# Exploring a nanobody's interface with a Rahnella copper-binding protein

The nanobody covers a patch of strands and loops on a copper-binding protein from Rahnella. This surface mixes hydrophobic tryptophan, methionine and tyrosine side chains with charged lysines, arginines and aspartates. The binder meets it side-on, using its framework and its second complementarity-determining region (CDR2).

Target sequence: MDGHTMAMENVQTYESEGVITQWQSDRVGISHHAIPALKWPAMTMNFRLPPEIAANSLPAGTPVAFSFVKTDTAYQLLTLTPLKR

Starting nanobody: QVQLQESGGGLVQPGGSLRLSCAASGFTFSDYPMSWVRQAPGEGREWVSYISDGGDMLYYADSVKGRFTIARDNVKNTLYLLMDSLKSDDTAVYYCARGKSKSPEGYRDENFDVWGQGTQVTVSS

The two are predicted to dock like this:
């Protein structure tokens, strides 16, 4: 019997830090540190912005900590926090 | 000259992982959606994955969902495919391909106007 909820186990979140490179209405560019869980080097990627984050844009050059989920259709930003420095 | 050049293929055991890279040159990489397409020996081409020009929209063939991850770096002009949990059925030559449409819905070769040379991935025990 599969009594376990798979929704939480099917959502893998990732965390990294980087610098905002550009901010658009529906996406944000981040030049980020390597993400070992994805076996990715440091790179610049675009992430889809949720509406609650999109309302509070940050300038290019802002250092940030962020989290995201990789879905079947997007890299979806979950949290975005400016870093001091 | 417009070019796409794949690398990162090799021989790997079942359950293993590989990261493919595709270096783009001679065009504005960030203006084009990109795909990975594979061809097993004696078979037709099979579309594997798609990423939009901005990198914000992704699609995967059902056969690779949950195991493969597509990404792009528009500053480095590089397309990636991370392949995890590889199976013998994943053995193929993998090509990166430049799309013509921002929203390709099909798995058809006619949607791609530039192809790389391919990189061989072999999954065997």
């Amino acid at each position: 019997m599969d009594g376990h909820t798979m929704a939480m186990e099917n959502v893998q979140t990732y965390e990294s830090e980087g610098v905002i490179t550009q901010w658009q209405s529906d996406r944000v560019g981040i030049s980020h540190h390597a993400i070992p869980a994805l076996k990715w080097p440091a790179m610049t990627m675009n992430f889809r912005l949720p509406p609650e984050i999109a309302a509070n844009s940050l300038p290019a050059g802002t250092p940030v900590a962020f989290s995201f989920v990789k879905t079947d259709t997007a890299y979806q930003l979950l949290t975005l926090t400016p870093l001091k420095r | 000259q417009v070019q796409l050049q794949e690398s990162g293929g090799g021989l790997v055991q079942p359950g293993g992982s590989l990261r493919l890279s595709c270096a783009a040159s001679g065009f504005t990489f960030s203006d084009y959606p990109m795909s990975w397409v594979r061809q097993a020996p004696g078979e037709g081409r099979e579309w594997v994955s798609y990423i939009s020009d901005g990198g914000d929209m992704l699609y995967y063939a059902d056969s690779v969902k949950g195991r493969f991850t597509i990404a792009r770096d528009n500053v480095k002009n590089t397309l990636y495919l991370l392949m995890d949990s590889l199976k013998s059925d994943d053995t193929a030559v993998y090509y990166c391909a430049r799309g013509k449409s921002k929203s390709p819905e099909g798995y058809r070769d006619e949607n791609f106007d530039v192809w790389g040379q391919g990189t061989q991935v072999t999954v065997s025990s």

Residues are numbered sequentially along each chain, without an antibody numbering scheme. All structures and binding effects here are model predictions, so experiments might show something different.

## M57R

What happens when the binder's Met57, in CDR2, becomes a positively charged arginine?

Prediction: The mutant comes out ahead of the starting design and becomes the running best. Met57 only grazes the target's Arg48 and Thr73, and Arg57 just brushes Thr73. Arginine may suit a watery interface edge better, but no new contact explains the gain.

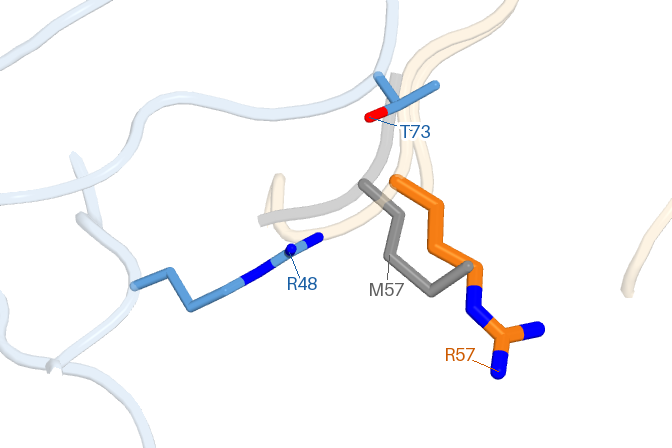
M57R beside target Arg48 and Thr73, with the old side chain gray, the new one orange and target residues blue. The close-ups each come from a single predicted structure, whose polar contacts are dashed; only those that persist from model to model count as bonds in the text.

## D56Y

Next door in CDR2, how does tyrosine fare in place of Asp56?

Prediction: Modelled affinity decreases, so Asp56 stays. The aspartate forms a salt bridge with target Arg27, and its backbone hydrogen-bonds to target Arg48. Tyrosine rests against Arg27 and hydrogen-bonds to it, but gives up both original interactions, which probably outweighs what it adds. The binder's Tyr60 also loses its contact with target Asp72.

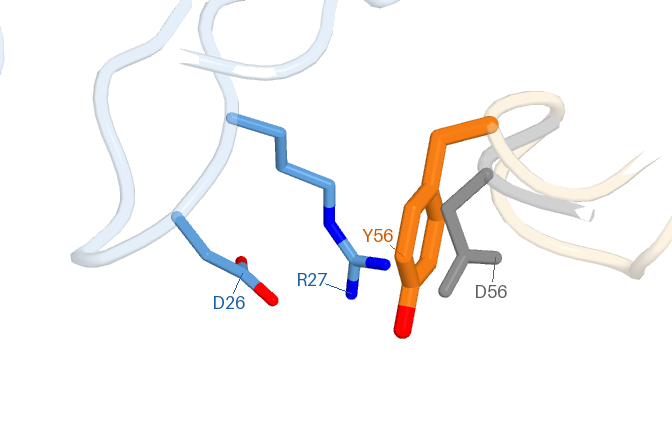
D56Y with the target's Asp26 and Arg27.

## P33A

What does exchanging the rigid Pro33 of CDR1 for alanine do?

Prediction: Expected affinity is essentially unchanged, and the running best keeps proline. Neither residue makes a lasting contact with the target, which fits the neutral result.

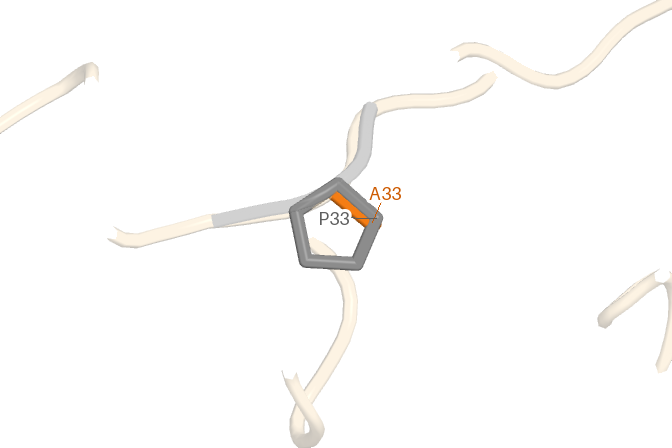
P33A, with no target residue near enough to be drawn.

## G55V

How does the design respond when Gly55 in CDR2 gains valine's branched side chain?

Prediction: By the model, this mutant is far less likely to bind, and it is dropped. Gly55 lightly touches target Tyr75, while the valine mutant cannot be placed reliably on the target. Valine may crowd the site or resist a backbone shape that glycine allows.

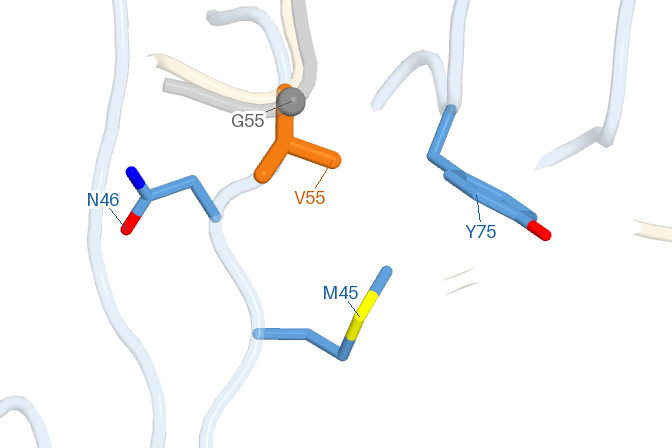
G55V near target Met45, Asn46 and Tyr75.

## L58E

What follows if the hydrophobic Leu58 of CDR2 becomes a charged glutamate?

Prediction: Computed affinity falls sharply, and leucine is retained. Leu58 lies against target Thr73, Ala74 and Tyr75, and shares a backbone-to-backbone hydrogen bond with Thr73. No dependable bound arrangement emerges for the mutant. Plausibly, a carboxylate pays heavily for shedding water where leucine packs comfortably.

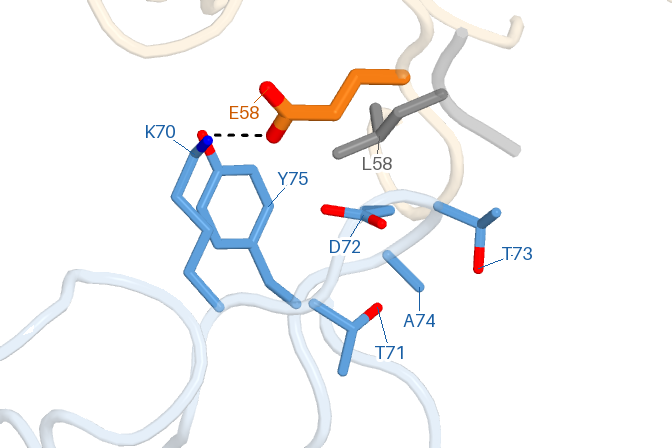
L58E alongside the target stretch from Lys70 to Tyr75.

## G54K/L58Y

What if CDR2 takes lysine at position 54 and tyrosine at position 58 together?

Prediction: The pair lands far behind the running best, and neither mutation is kept. Beforehand, the Gly54 backbone hydrogen-bonds to target Asn46, and Leu58 nestles against target residues 73 to 75. The mutant's placement is too uncertain to read contacts from, and either larger side chain could be responsible.

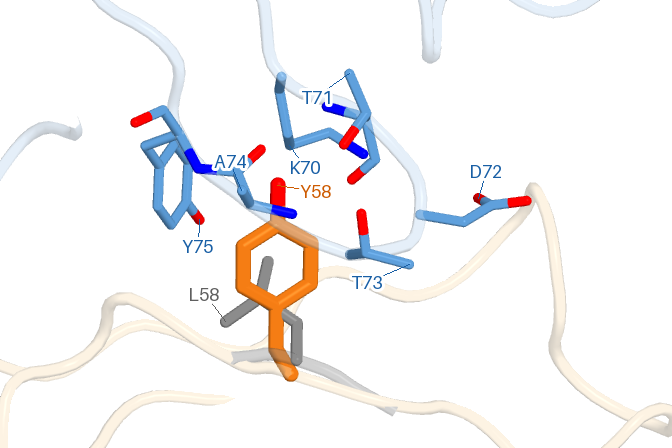
L58Y, laid onto the earlier design's pose, with target Lys70 through Tyr75.

## P33A/Y59R

How does alanine at CDR1 position 33 fare when paired with arginine in place of CDR2's Tyr59?

Prediction: This combination is expected to enhance affinity, and both mutations enter the running best. Position 33 still has no stable target contact, while Arg59, like the tyrosine, only skims target Asp72. Since P33A alone is neutral, Y59R is the likelier cause. Attraction to the negative Asp72 could contribute, although no salt bridge appears.

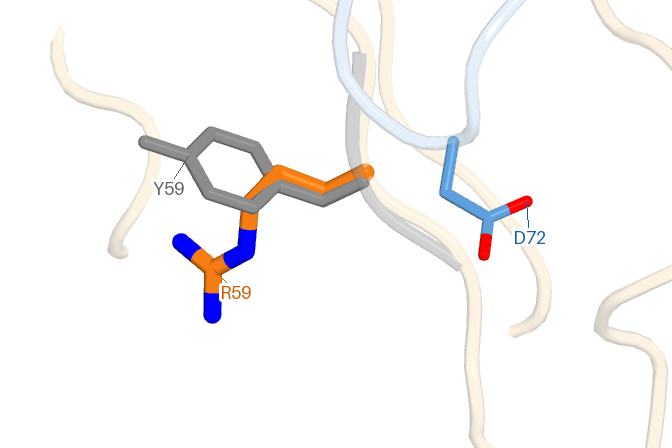
Y59R and the target's Asp72.

## L58S

What is the effect of a small, polar serine in place of the binder's Leu58?

Prediction: The model rates the mutant less likely to bind, so Leu58 remains. Serine preserves the backbone bond with target Thr73 but loses the packing against Thr73, Ala74 and Tyr75. A new backbone bond between binder Asp56 and target Tyr75 apparently does not compensate, suggesting that leucine's side chain matters in its own right.

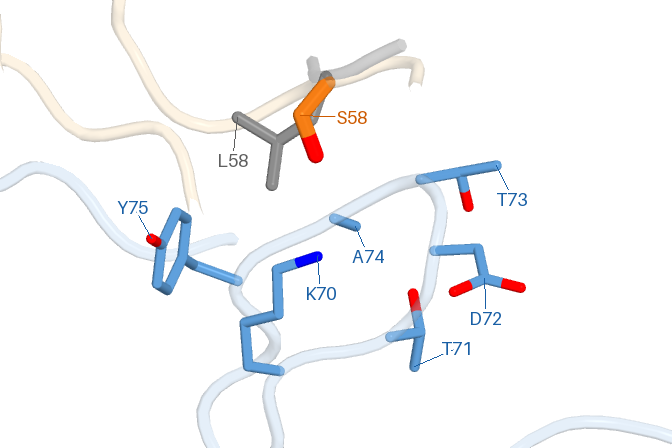
L58S with target residues Lys70 to Tyr75.

## G54D/L58I

Where does the design stand with aspartate at binder position 54 and isoleucine at 58?

Prediction: It comes out behind the running best and is set aside. Asp54 keeps the backbone bond to target Asn46 and adds a salt bridge with target Arg27. Ile58 retains leucine's contacts and also reaches target Asp72, while binder Thr69 gains contact with target Trp40. These added contacts do not explain the decline, and the two mutations' effects cannot be separated here.

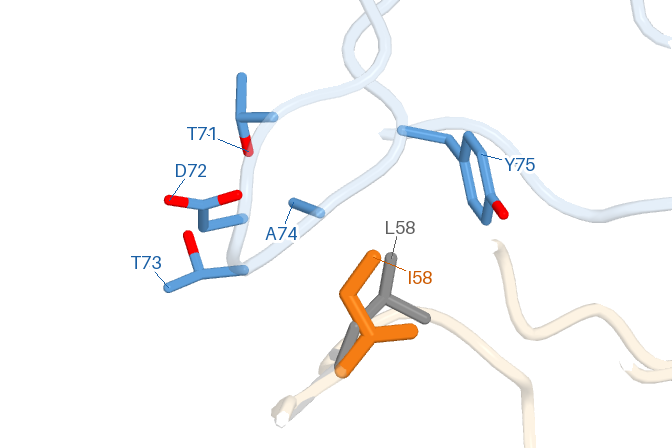
L58I next to target Thr71 through Tyr75.

## G55E

What does a long, acidic glutamate do in place of the binder's Gly55?

Prediction: It is expected to reduce affinity, and glycine stays. Gly55 merely brushes target Asn46 and Tyr75, whereas Glu55 presses against Met45 and Asn46 and hydrogen-bonds to both the backbone and side chain of Asn46. With valine also losing here, glycine's small size or backbone freedom may be worth more than extra contacts.

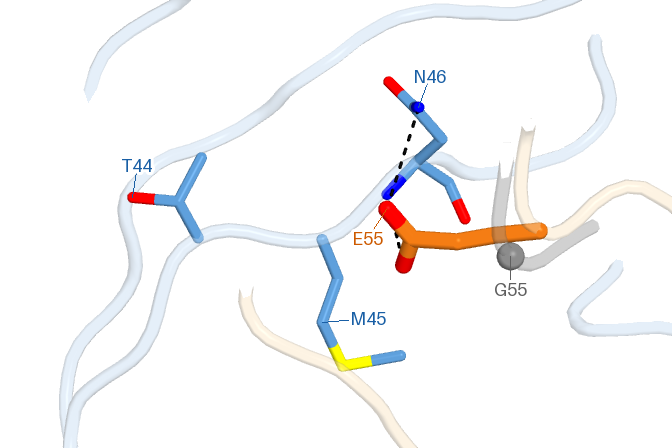
G55E with target Thr44, Met45 and Asn46.

## G54V

How does valine fare as a replacement for the neighboring Gly54?

Prediction: Modelled affinity increases, making this mutant the running best. Val54 keeps the backbone bond to target Asn46 and adds packing against target Arg27. Meanwhile, binder Asp56 loses its salt bridge with Arg27 and sits near the like-charged target Asp26. The compact, nonpolar contact seems to be worth that trade.

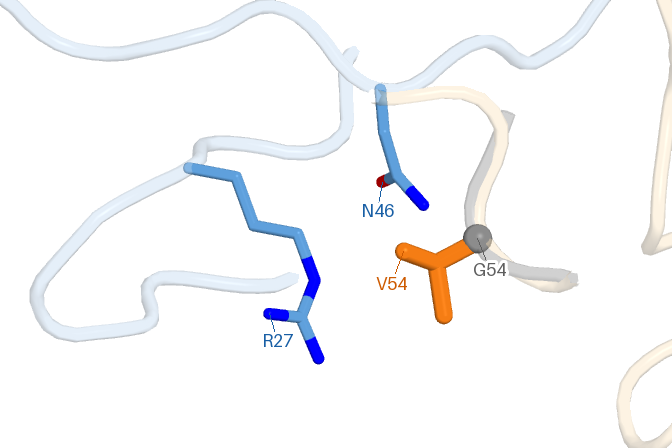
G54V beside the target's Arg27 and Asn46.

## R57K/L58I

What comes of two conservative CDR2 swaps, Arg57 to lysine and Leu58 to isoleucine?

Prediction: Together they lower expected affinity, and neither is carried forward. Lys57, like arginine, makes only glancing contact with target Arg48 and Thr73. Ile58 again keeps leucine's contacts and adds target Asp72. Both mutants containing isoleucine lose, hinting that its branching fits less well, but it is never tested alone.

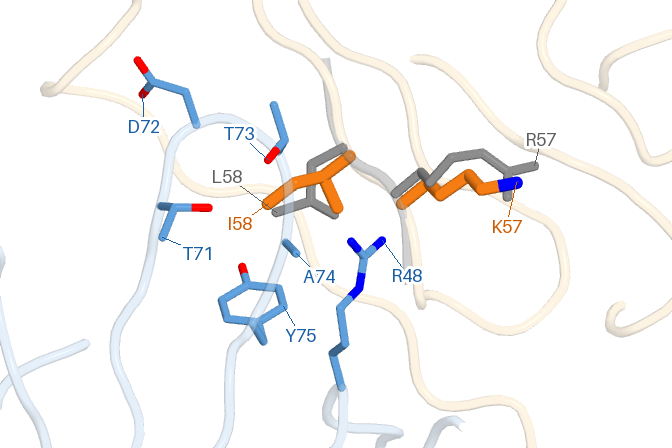
R57K/L58I with target Arg48 and Thr71 through Tyr75.

## V54W

What happens when the binder's Val54 becomes a large, aromatic tryptophan?

Prediction: Binding becomes less likely by the model, so valine is kept. Trp54 retains the Arg27 packing and Asn46 backbone bond, and spreads across target Gln22, Gln24 and Asn46. Covering these polar side chains without giving them new hydrogen bonds may cost more than it returns.

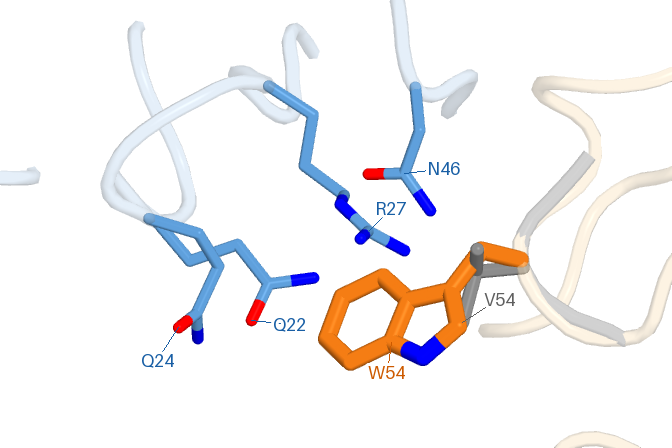
V54W among target Gln22, Gln24, Arg27 and Asn46.

## V54S/Y107L

How do serine at binder position 54 and leucine in place of CDR3's Tyr107 work together?

Prediction: The mutant trails the running best, which stays as it is. Like valine, Ser54 touches target Arg27 and bonds through its backbone to Asn46, and binder Asp56 regains its Arg27 salt bridge. Neither residue at 107 steadily contacts the target. Losing valine's nonpolar surface may matter, though an indirect CDR3 effect is possible.

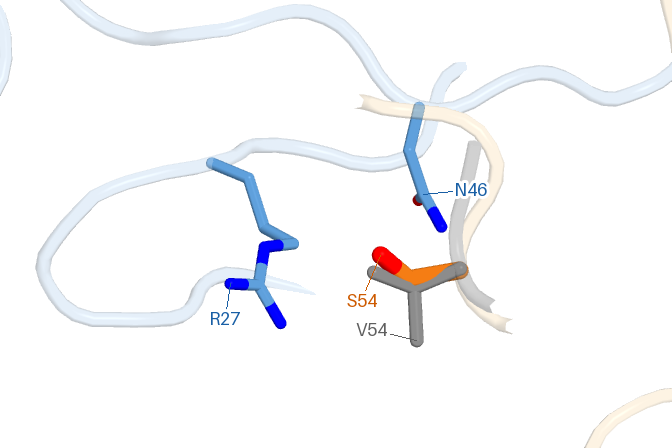
V54S with target Arg27 and Asn46.

## V54D

What does an acidic aspartate at binder position 54 do on its own?

Prediction: Computed affinity decreases, and Val54 remains. Asp54 trades valine's packing against target Arg27 for a salt bridge and keeps the Asn46 backbone bond. Binder Asp56 also pairs with Arg27. The cost of dehydrating two nearby carboxylates, along with their mutual repulsion, may exceed that attraction.

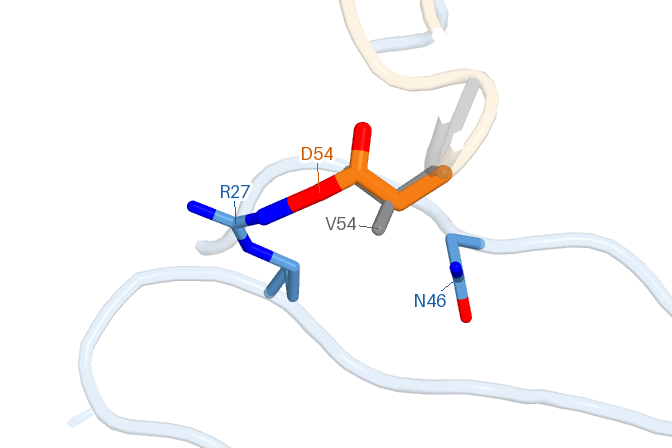
V54D near target Arg27 and Asn46.

## V54S/F112Y

What if serine at binder position 54 is combined with tyrosine in place of CDR3's Phe112?

Prediction: This pair is expected to reduce affinity and is not adopted. Ser54 again preserves contact with target Arg27 and Asn46, and the salt bridge from binder Asp56 to Arg27 returns. Position 112 has no persistent target contact before or after. Serine is the shared suspect in two losing pairs, although neither isolates it.

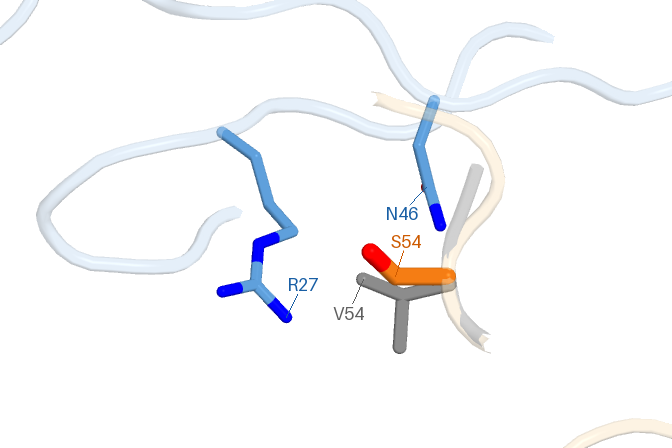
V54S from this pair, shown with target Arg27 and Asn46.

## The resulting design

The overall best is P33A/G54V/M57R/Y59R. It comes out far ahead of the starting nanobody in the prediction, and its interface is modelled with moderate confidence.

Final sequence: QVQLQESGGGLVQPGGSLRLSCAASGFTFSDYAMSWVRQAPGEGREWVSYISDVGDRLRYADSVKGRFTIARDNVKNTLYLLMDSLKSDDTAVYYCARGKSKSPEGYRDENFDVWGQGTQVTVSS

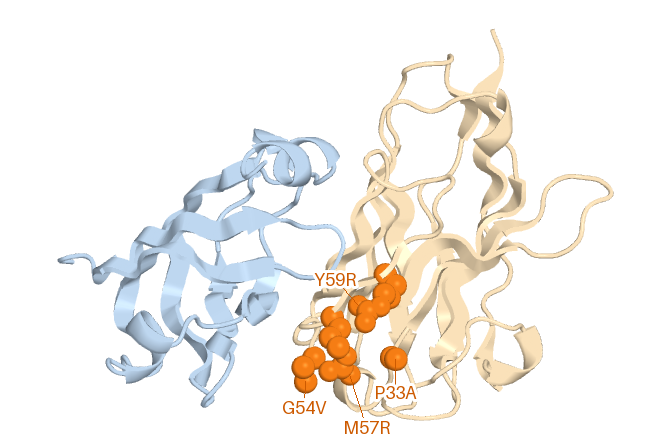
The whole final complex, with the target pale blue, the binder pale orange and side chains that differ from the start as orange spheres.

## What this target wants from a binder

Much of the modelled interface rests on framework residues whose alternatives are untested. The binder's Ser17, Arg19 and Asp84 offer polar partners to target Lys39. Binder Ala71, Tyr80 and Leu82 together cover target Trp40, Pro41 and Met43, while binder Asp73 and Lys76 hydrogen-bond to the target's backbone.

In CDR2, the predictions favor a compact, nonpolar valine at 54 against target Arg27, and glycine at 55. They prefer aspartate to tyrosine at 56, where it forms a salt bridge with target Arg48 in the final design. Position 58 does best with hydrophobic leucine against target Thr73, Ala74 and Tyr75. Arginine appears welcome at the peripheral positions 57 and 59, despite little direct contact.

The predictions most strongly disfavor valine at 55, glutamate at 58 and the G54K/L58Y pair. They also argue against glutamate at 55, serine at 58, and replacing Val54 with tryptophan or aspartate. Several of these mutants gain contacts yet fall behind, so fit appears to be a better guide to predicted affinity than added contacts alone.